The target was a response regulatory domain-containing protein from Pseudomonadota, possibly a single domain of it.

Target sequence: MQQDSAAQVLYVEDDRINIVLMEEVFRRLPGWELICAETGAEAMALLHEGLRPDLLLIDMNLPDTNGMDLFARLQADPRLAGLRCAALSADDDRRQVDAALAAGFSDYWIKPIAVPRFAAQLQASLALQTA

The binder began as this antibody Fv: VH: QVQLQESGPGLVKPSQTLSLTCSFSGFSDSTESDRFGWIRQPSGKGLEWLAHINSGGGTIYNPSLKSRLTISKDTSKNQVSLKITSVTAADTAVYFCARKDKRIGVFDSWGQGTLVTVSS VL: DIQMTQSTSSLSASVGDRVTITCRASQSKRNYVNWYQQKPGKAVKLLIYWNAQLYSGVPSRFSGSGSGTDYTLTISSLQQEDFATYFCQQSLKNTLTFGQGTKLEIK

Modelled complex:
């Protein structure tokens, strides 16, 4: 496995099954690092401690908050407002999707994910960002 | 309380393959057991990172050495291994294994190291 | 590839002194600088992570600071057990680089 592409992703997700699935995605991305936070509060604590991922991948339903509110808190802090955020959700309602993208999420991806497809989607999304 | 212990051959001849094993224990769940790495230190010199395994089993190598390195994990034995091919005297060092903390992703638990000498 | 330079290889000090060890990164990107303590025959210990965060169980006399290219580890009042070699370490895009180390010796 080569390290030609590399990224650090903070995945905000409380469901262990989804975390394990995302770990399988990252097995296909050996130069990529996955950091998990199980709540919005844990994610904010890591960011306040100095974590600066290339992507925040945010489950839109979290035990202590929702993804739109977490995003708003990130935008309110000048040190964090530039962080790239993508939504991951089972909710495929077009109004929900459109609202998240209009707010500034770079991507909105629908659960459940398929491991090989999602690994490719992550690579494509961040490759376009660096171009 | 994570515990790590390196095991190695002590002495290796030039051009051979160096094989190292790290045994680990003290983890609270399986996700913590997935993040290990190897660092070496030649006598009187600094630390050099060699390789590590990320979450999900992805492997990352020091680019200057990557063609000679293989890191692997045996989940059934709670072991992480490193192989270095085509060794020379420059590979003589103390070899450490270490664990990356799940929360912060930093090597926070280290073994005491094992000396490997490559005799020319 | 980021290089980490500890320009001072050896430093002499007395118990009670305030000691500062410096480290320079070759790039001013988002650097995660960690600090480690090494004593002969002992496991390497993490002291500071992500520039300034004190690792659990590490005495509060240790502190880290810095941003951009310049990073420091400070020991506010040196104790007998603090004589050791100290390494800074940077991680960028999952690639790790250590400084050369600074050996702290009894004056």

The site ran across the target strand carrying W32 to I35, with Q8 on another strand. It also included a helix bearing target E23 and R27, and a helix bearing target L46 and E49 that led into the G50–P53 loop. Numbering was sequential along each chain and followed no antibody scheme. All structures were computed, and each substitution's effect was inferred from a model's assessment of the interface, not measured.

Trial 1 made light-chain Y32F in CDR-L1, where the tyrosine lay against target Q8 and L51 and hydrogen-bonded to Q8 and the R52 backbone. By the model, the variant was far less likely to bind than the starting design, which remained the baseline. It could not be placed reliably on the target. Phenylalanine lacks only the hydroxyl, so that group's hydrogen bonds were probably an anchor.

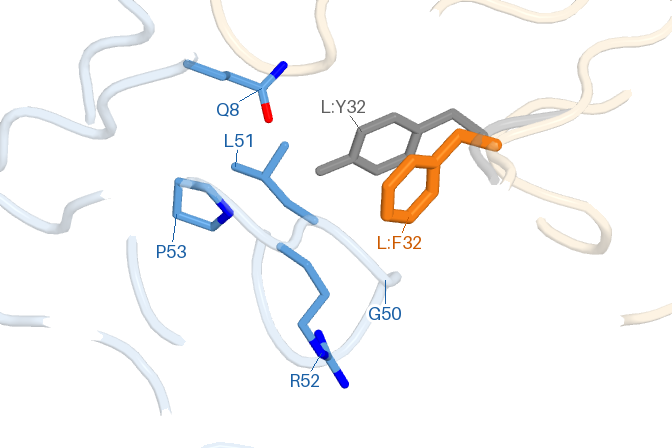
Light-chain Y32F is shown with the old side chain gray, the new one orange, and target residues, including Q8, L51 and R52, blue. Here and below, any dashes link polar atoms that lie close in one sampled model; the text goes by what most predictions agree on, which may be fewer bonds.

Trial 2 introduced heavy-chain S30N in CDR-H1, at a serine that only grazed target R16. The substitution was predicted to be advantageous and entered the baseline. The asparagine had no consistent target partner, so the contacts did not explain the gain.

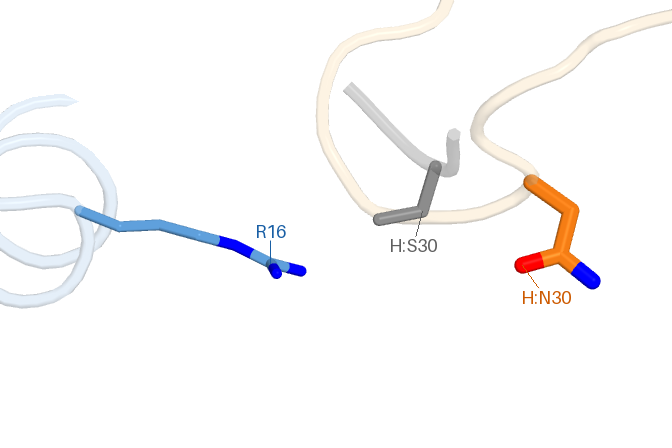
Heavy-chain S30N is shown with target R16.

In trial 3, heavy-chain G56L replaced a CDR-H2 glycine whose backbone hydrogen-bonded to target R27. This was predicted to be severely damaging. Leucine kept that bond and rested against target E23 and R27, while light-chain N94 gained a hydrogen bond to the target G31 backbone. However, heavy-chain R35 and N54 lost their bonds to the backbones of target L34 and W32, and heavy-chain I60 left target P30. Accommodating a side chain here may have pulled neighbouring residues off the target strand.

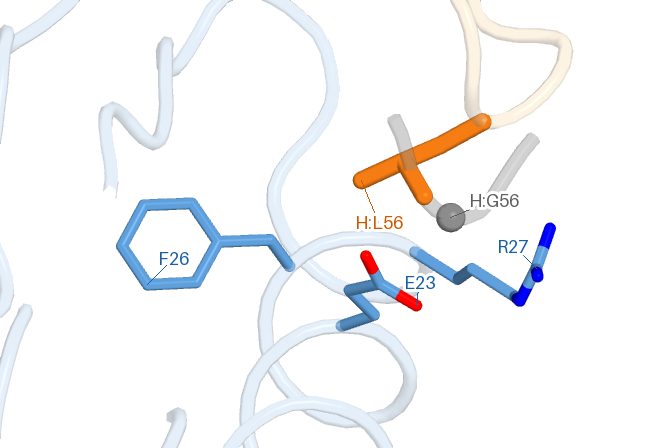
Heavy-chain G56L appears beside target E23, F26 and R27.

Trial 4 tested light-chain N94R in CDR-L3, where the asparagine sat against target G31. The model judged binding much less likely and gave no dependable arrangement of the complex. A long, charged arginine may not have fitted so near the target's loop backbone.

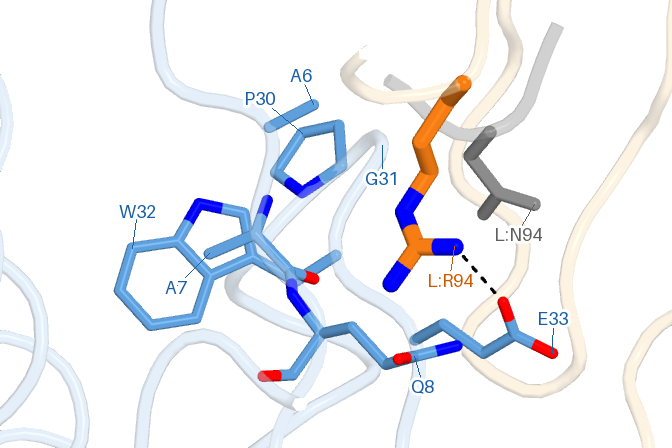
Light-chain N94R is drawn with target A6 to Q8 and P30 to E33.

Trial 5, heavy-chain R35G, changed a CDR-H1 arginine that hydrogen-bonded to the backbone of target L34. The predicted damage was large, and the binder's position became uncertain. Glycine has no side chain to reach the strand, and it may also have loosened the antibody's own loop.

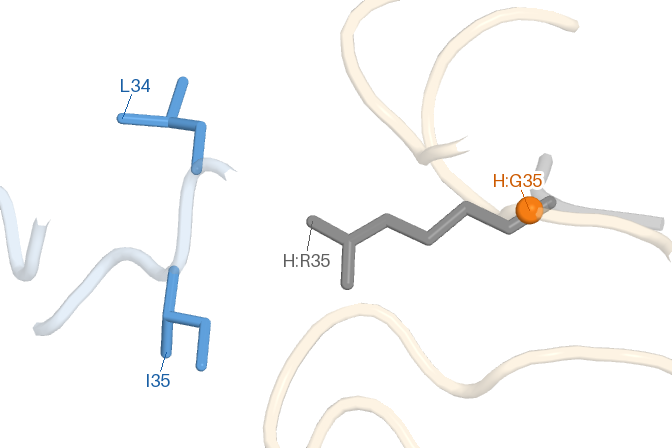
Heavy-chain R35G is shown with target L34 and I35.

Trial 6 made heavy-chain G56Y, at the glycine whose backbone bonded to target R27. By the model, this variant was less likely to bind than the baseline. Tyrosine preserved the bond, touched target E23, F26, R27 and L34, and hydrogen-bonded to the target W32 and L34 backbones. As with leucine, heavy-chain N54 lost its bond to target W32 and heavy-chain I60 lost contact with target P30. Tyrosine's own bonds to the strand perhaps compensated in part, which would explain why it fared better than leucine but worse than glycine.

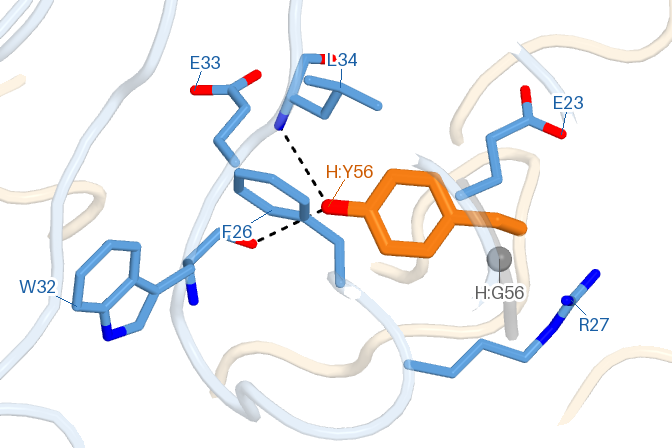
Heavy-chain G56Y appears with target E23, F26, R27 and W32 to L34.

Trial 7 introduced light-chain R30M in CDR-L1. The arginine lay along target R52, hydrogen-bonded to its backbone and formed a salt bridge with target D54. The change was predicted to be damaging. Methionine still touched target R52 but made neither polar interaction, so it may have occupied the same space for less return.

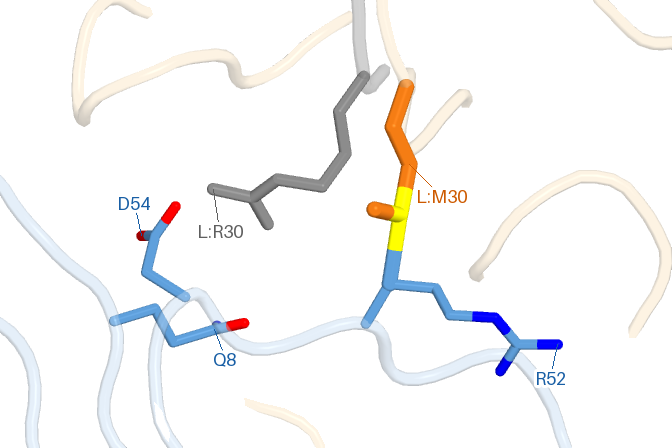
Light-chain R30M is drawn with target Q8, R52 and D54.

Trial 8, light-chain R30L, replaced the same arginine, with its contacts to target R52 and D54. The model rated this design more likely to bind, and it became the baseline, with heavy-chain S30N retained. Leucine made no lasting contact with the target, but neighbouring light-chain N31 now rested on target R52. Since methionine and leucine both gave up arginine's polar interactions, that loss alone could not account for their opposite outcomes. The shorter, branched leucine possibly let the loop settle differently.

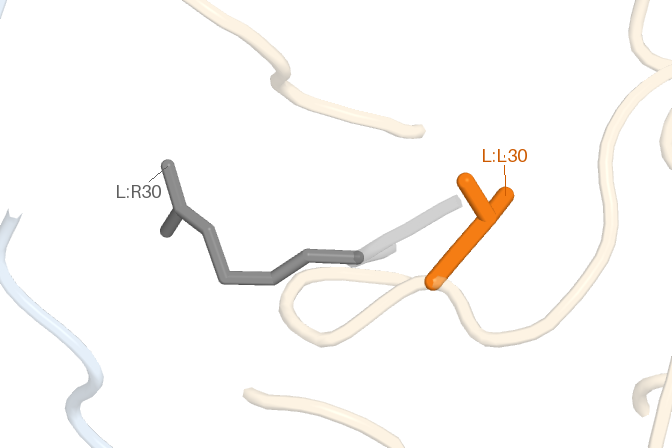
Light-chain R30L is shown with the old binder overlaid on the new pose and no target residue near enough to draw.

In trial 9, heavy-chain K102I altered a CDR-H3 lysine lying close to the similarly charged target R16. Binding became far less likely, by the model. Isoleucine only brushed target I35. Heavy-chain R103 exchanged its salt bridge with target E49 for one with target E42, and heavy-chain N54 gained a hydrogen bond to the target P30 backbone. Any relief from charge repulsion was apparently outweighed, perhaps by the rearrangement of CDR-H3.

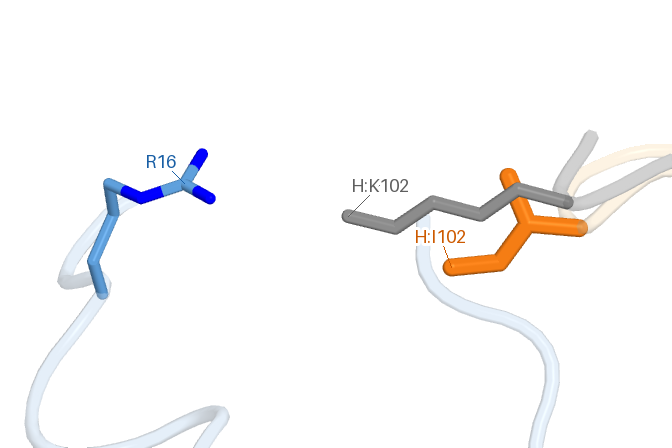
Heavy-chain K102I appears with target R16.

Trial 10 tested light-chain K93E in CDR-L3, whose lysine made only glancing contact with target A6. It was predicted to be highly damaging, and no trustworthy complex emerged. So faint a contact did not explain the result, although the charge reversal may have been unfavourable near a site containing target E23, E33 and E49.

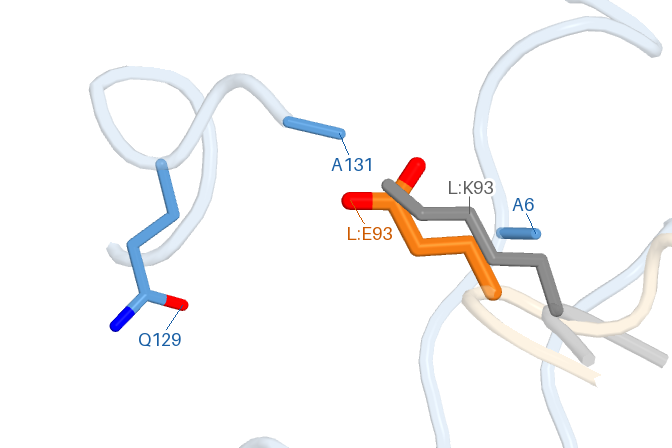
Light-chain K93E is shown with target A6, Q129 and A131.

Trial 11 applied light-chain Y32F to the updated baseline, where the tyrosine still touched target Q8 and L51 and bonded to Q8 and the R52 backbone. Once more the model found binding much less likely and could not settle on a placement. The hydroxyl appeared to matter in both backgrounds.

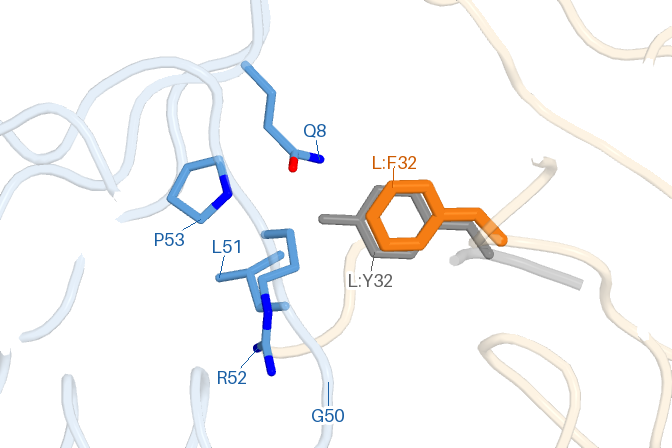
Light-chain Y32F is drawn with target Q8 and G50 to P53.

Trial 12 made heavy-chain G58D, at a CDR-H2 glycine that just reached target R27. The prediction was of severe damage. Aspartate hydrogen-bonded to the target G31 backbone, but the binder shifted. Heavy-chain N54 lost its bond to target W32, and heavy-chain K100 lost its salt bridge with target E33. As at heavy-chain position 56, a new local contact seemed to cost the established hold on the strand.

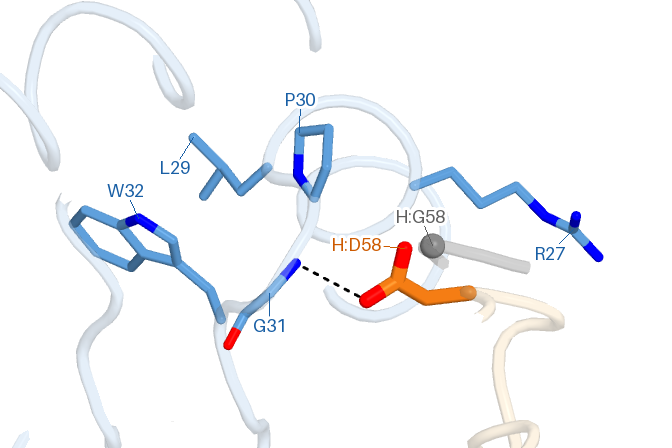
Heavy-chain G58D appears with target R27 and L29 to W32.

Trial 13, light-chain Y49W, changed a framework tyrosine that hydrogen-bonded to target E49. The resulting design was far less likely to bind, according to the model. Tryptophan leaned on the glutamate without bonding to it, and light-chain Q53 lost its hydrogen bond to the target E49 backbone. Heavy-chain G56 gained a backbone bond with target R27, evidently too little to compensate. The glutamate probably needed a well-placed hydroxyl more than a larger ring.

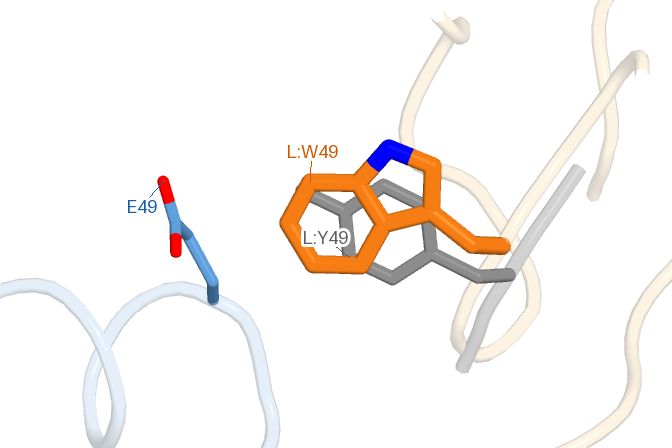
Light-chain Y49W is shown beside target E49.

Trial 14 introduced light-chain W50L in CDR-L2, where the tryptophan covered target L46, E49, G50 and L51. This was predicted to be strongly damaging, and the modelled complex was unreliable. Leucine, though hydrophobic, probably could not span the junction of helix and loop as the broad, flat indole had.

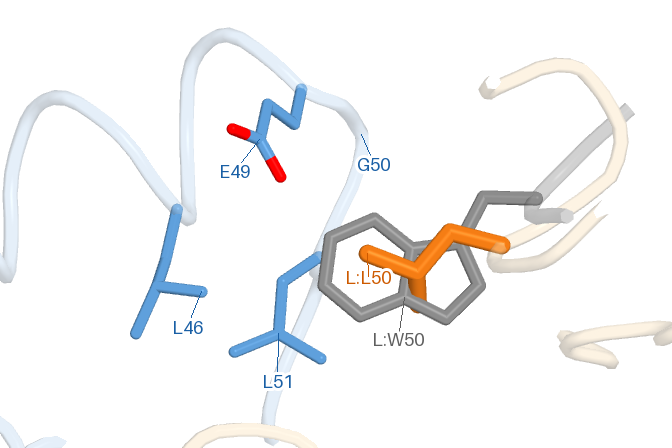
Light-chain W50L is drawn with target L46, E49, G50 and L51.

The best design combined heavy-chain S30N with light-chain R30L. By the model, it was more likely to bind than the starting antibody, and its interface was predicted with moderate confidence.

Final sequence: VH: QVQLQESGPGLVKPSQTLSLTCSFSGFSDNTESDRFGWIRQPSGKGLEWLAHINSGGGTIYNPSLKSRLTISKDTSKNQVSLKITSVTAADTAVYFCARKDKRIGVFDSWGQGTLVTVSS VL: DIQMTQSTSSLSASVGDRVTITCRASQSKLNYVNWYQQKPGKAVKLLIYWNAQLYSGVPSRFSGSGSGTDYTLTISSLQQEDFATYFCQQSLKNTLTFGQGTKLEIK

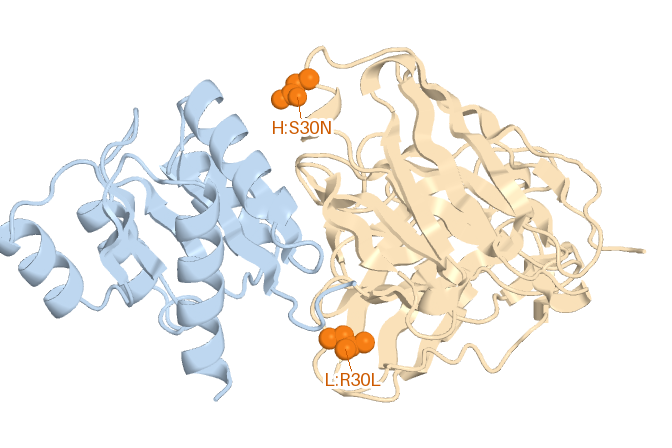
The whole final complex is shown with the target pale blue, the binder pale orange, and side chains differing from the start as orange spheres.

Overall, the predictions favoured specific light-chain aromatics: Y32 with its hydroxyl for target Q8 and the R52 backbone, Y49 for target E49, and W50 for the surface around target L46 and L51. Light-chain Q53 and heavy-chain R103 completed the contacts around target E49. Along the target strand, heavy-chain N54 supplied a hydrogen bond to W32 and heavy-chain K100 a positive charge for E33, although none of these four binder residues was itself varied.

The model also preferred keeping heavy-chain R35 and K102 and light-chain K93 and N94, even though R35 and K93 showed no firm contact in the final complex. Asparagine at heavy-chain position 30 and leucine at light-chain position 30 helped without steadily touching the target. The predictions argued against stripping the tyrosine hydroxyls, shrinking the tryptophan, introducing acidic residues at the positions tried, or adding side chains at heavy-chain G56 and G58, where new contacts came at the expense of existing ones.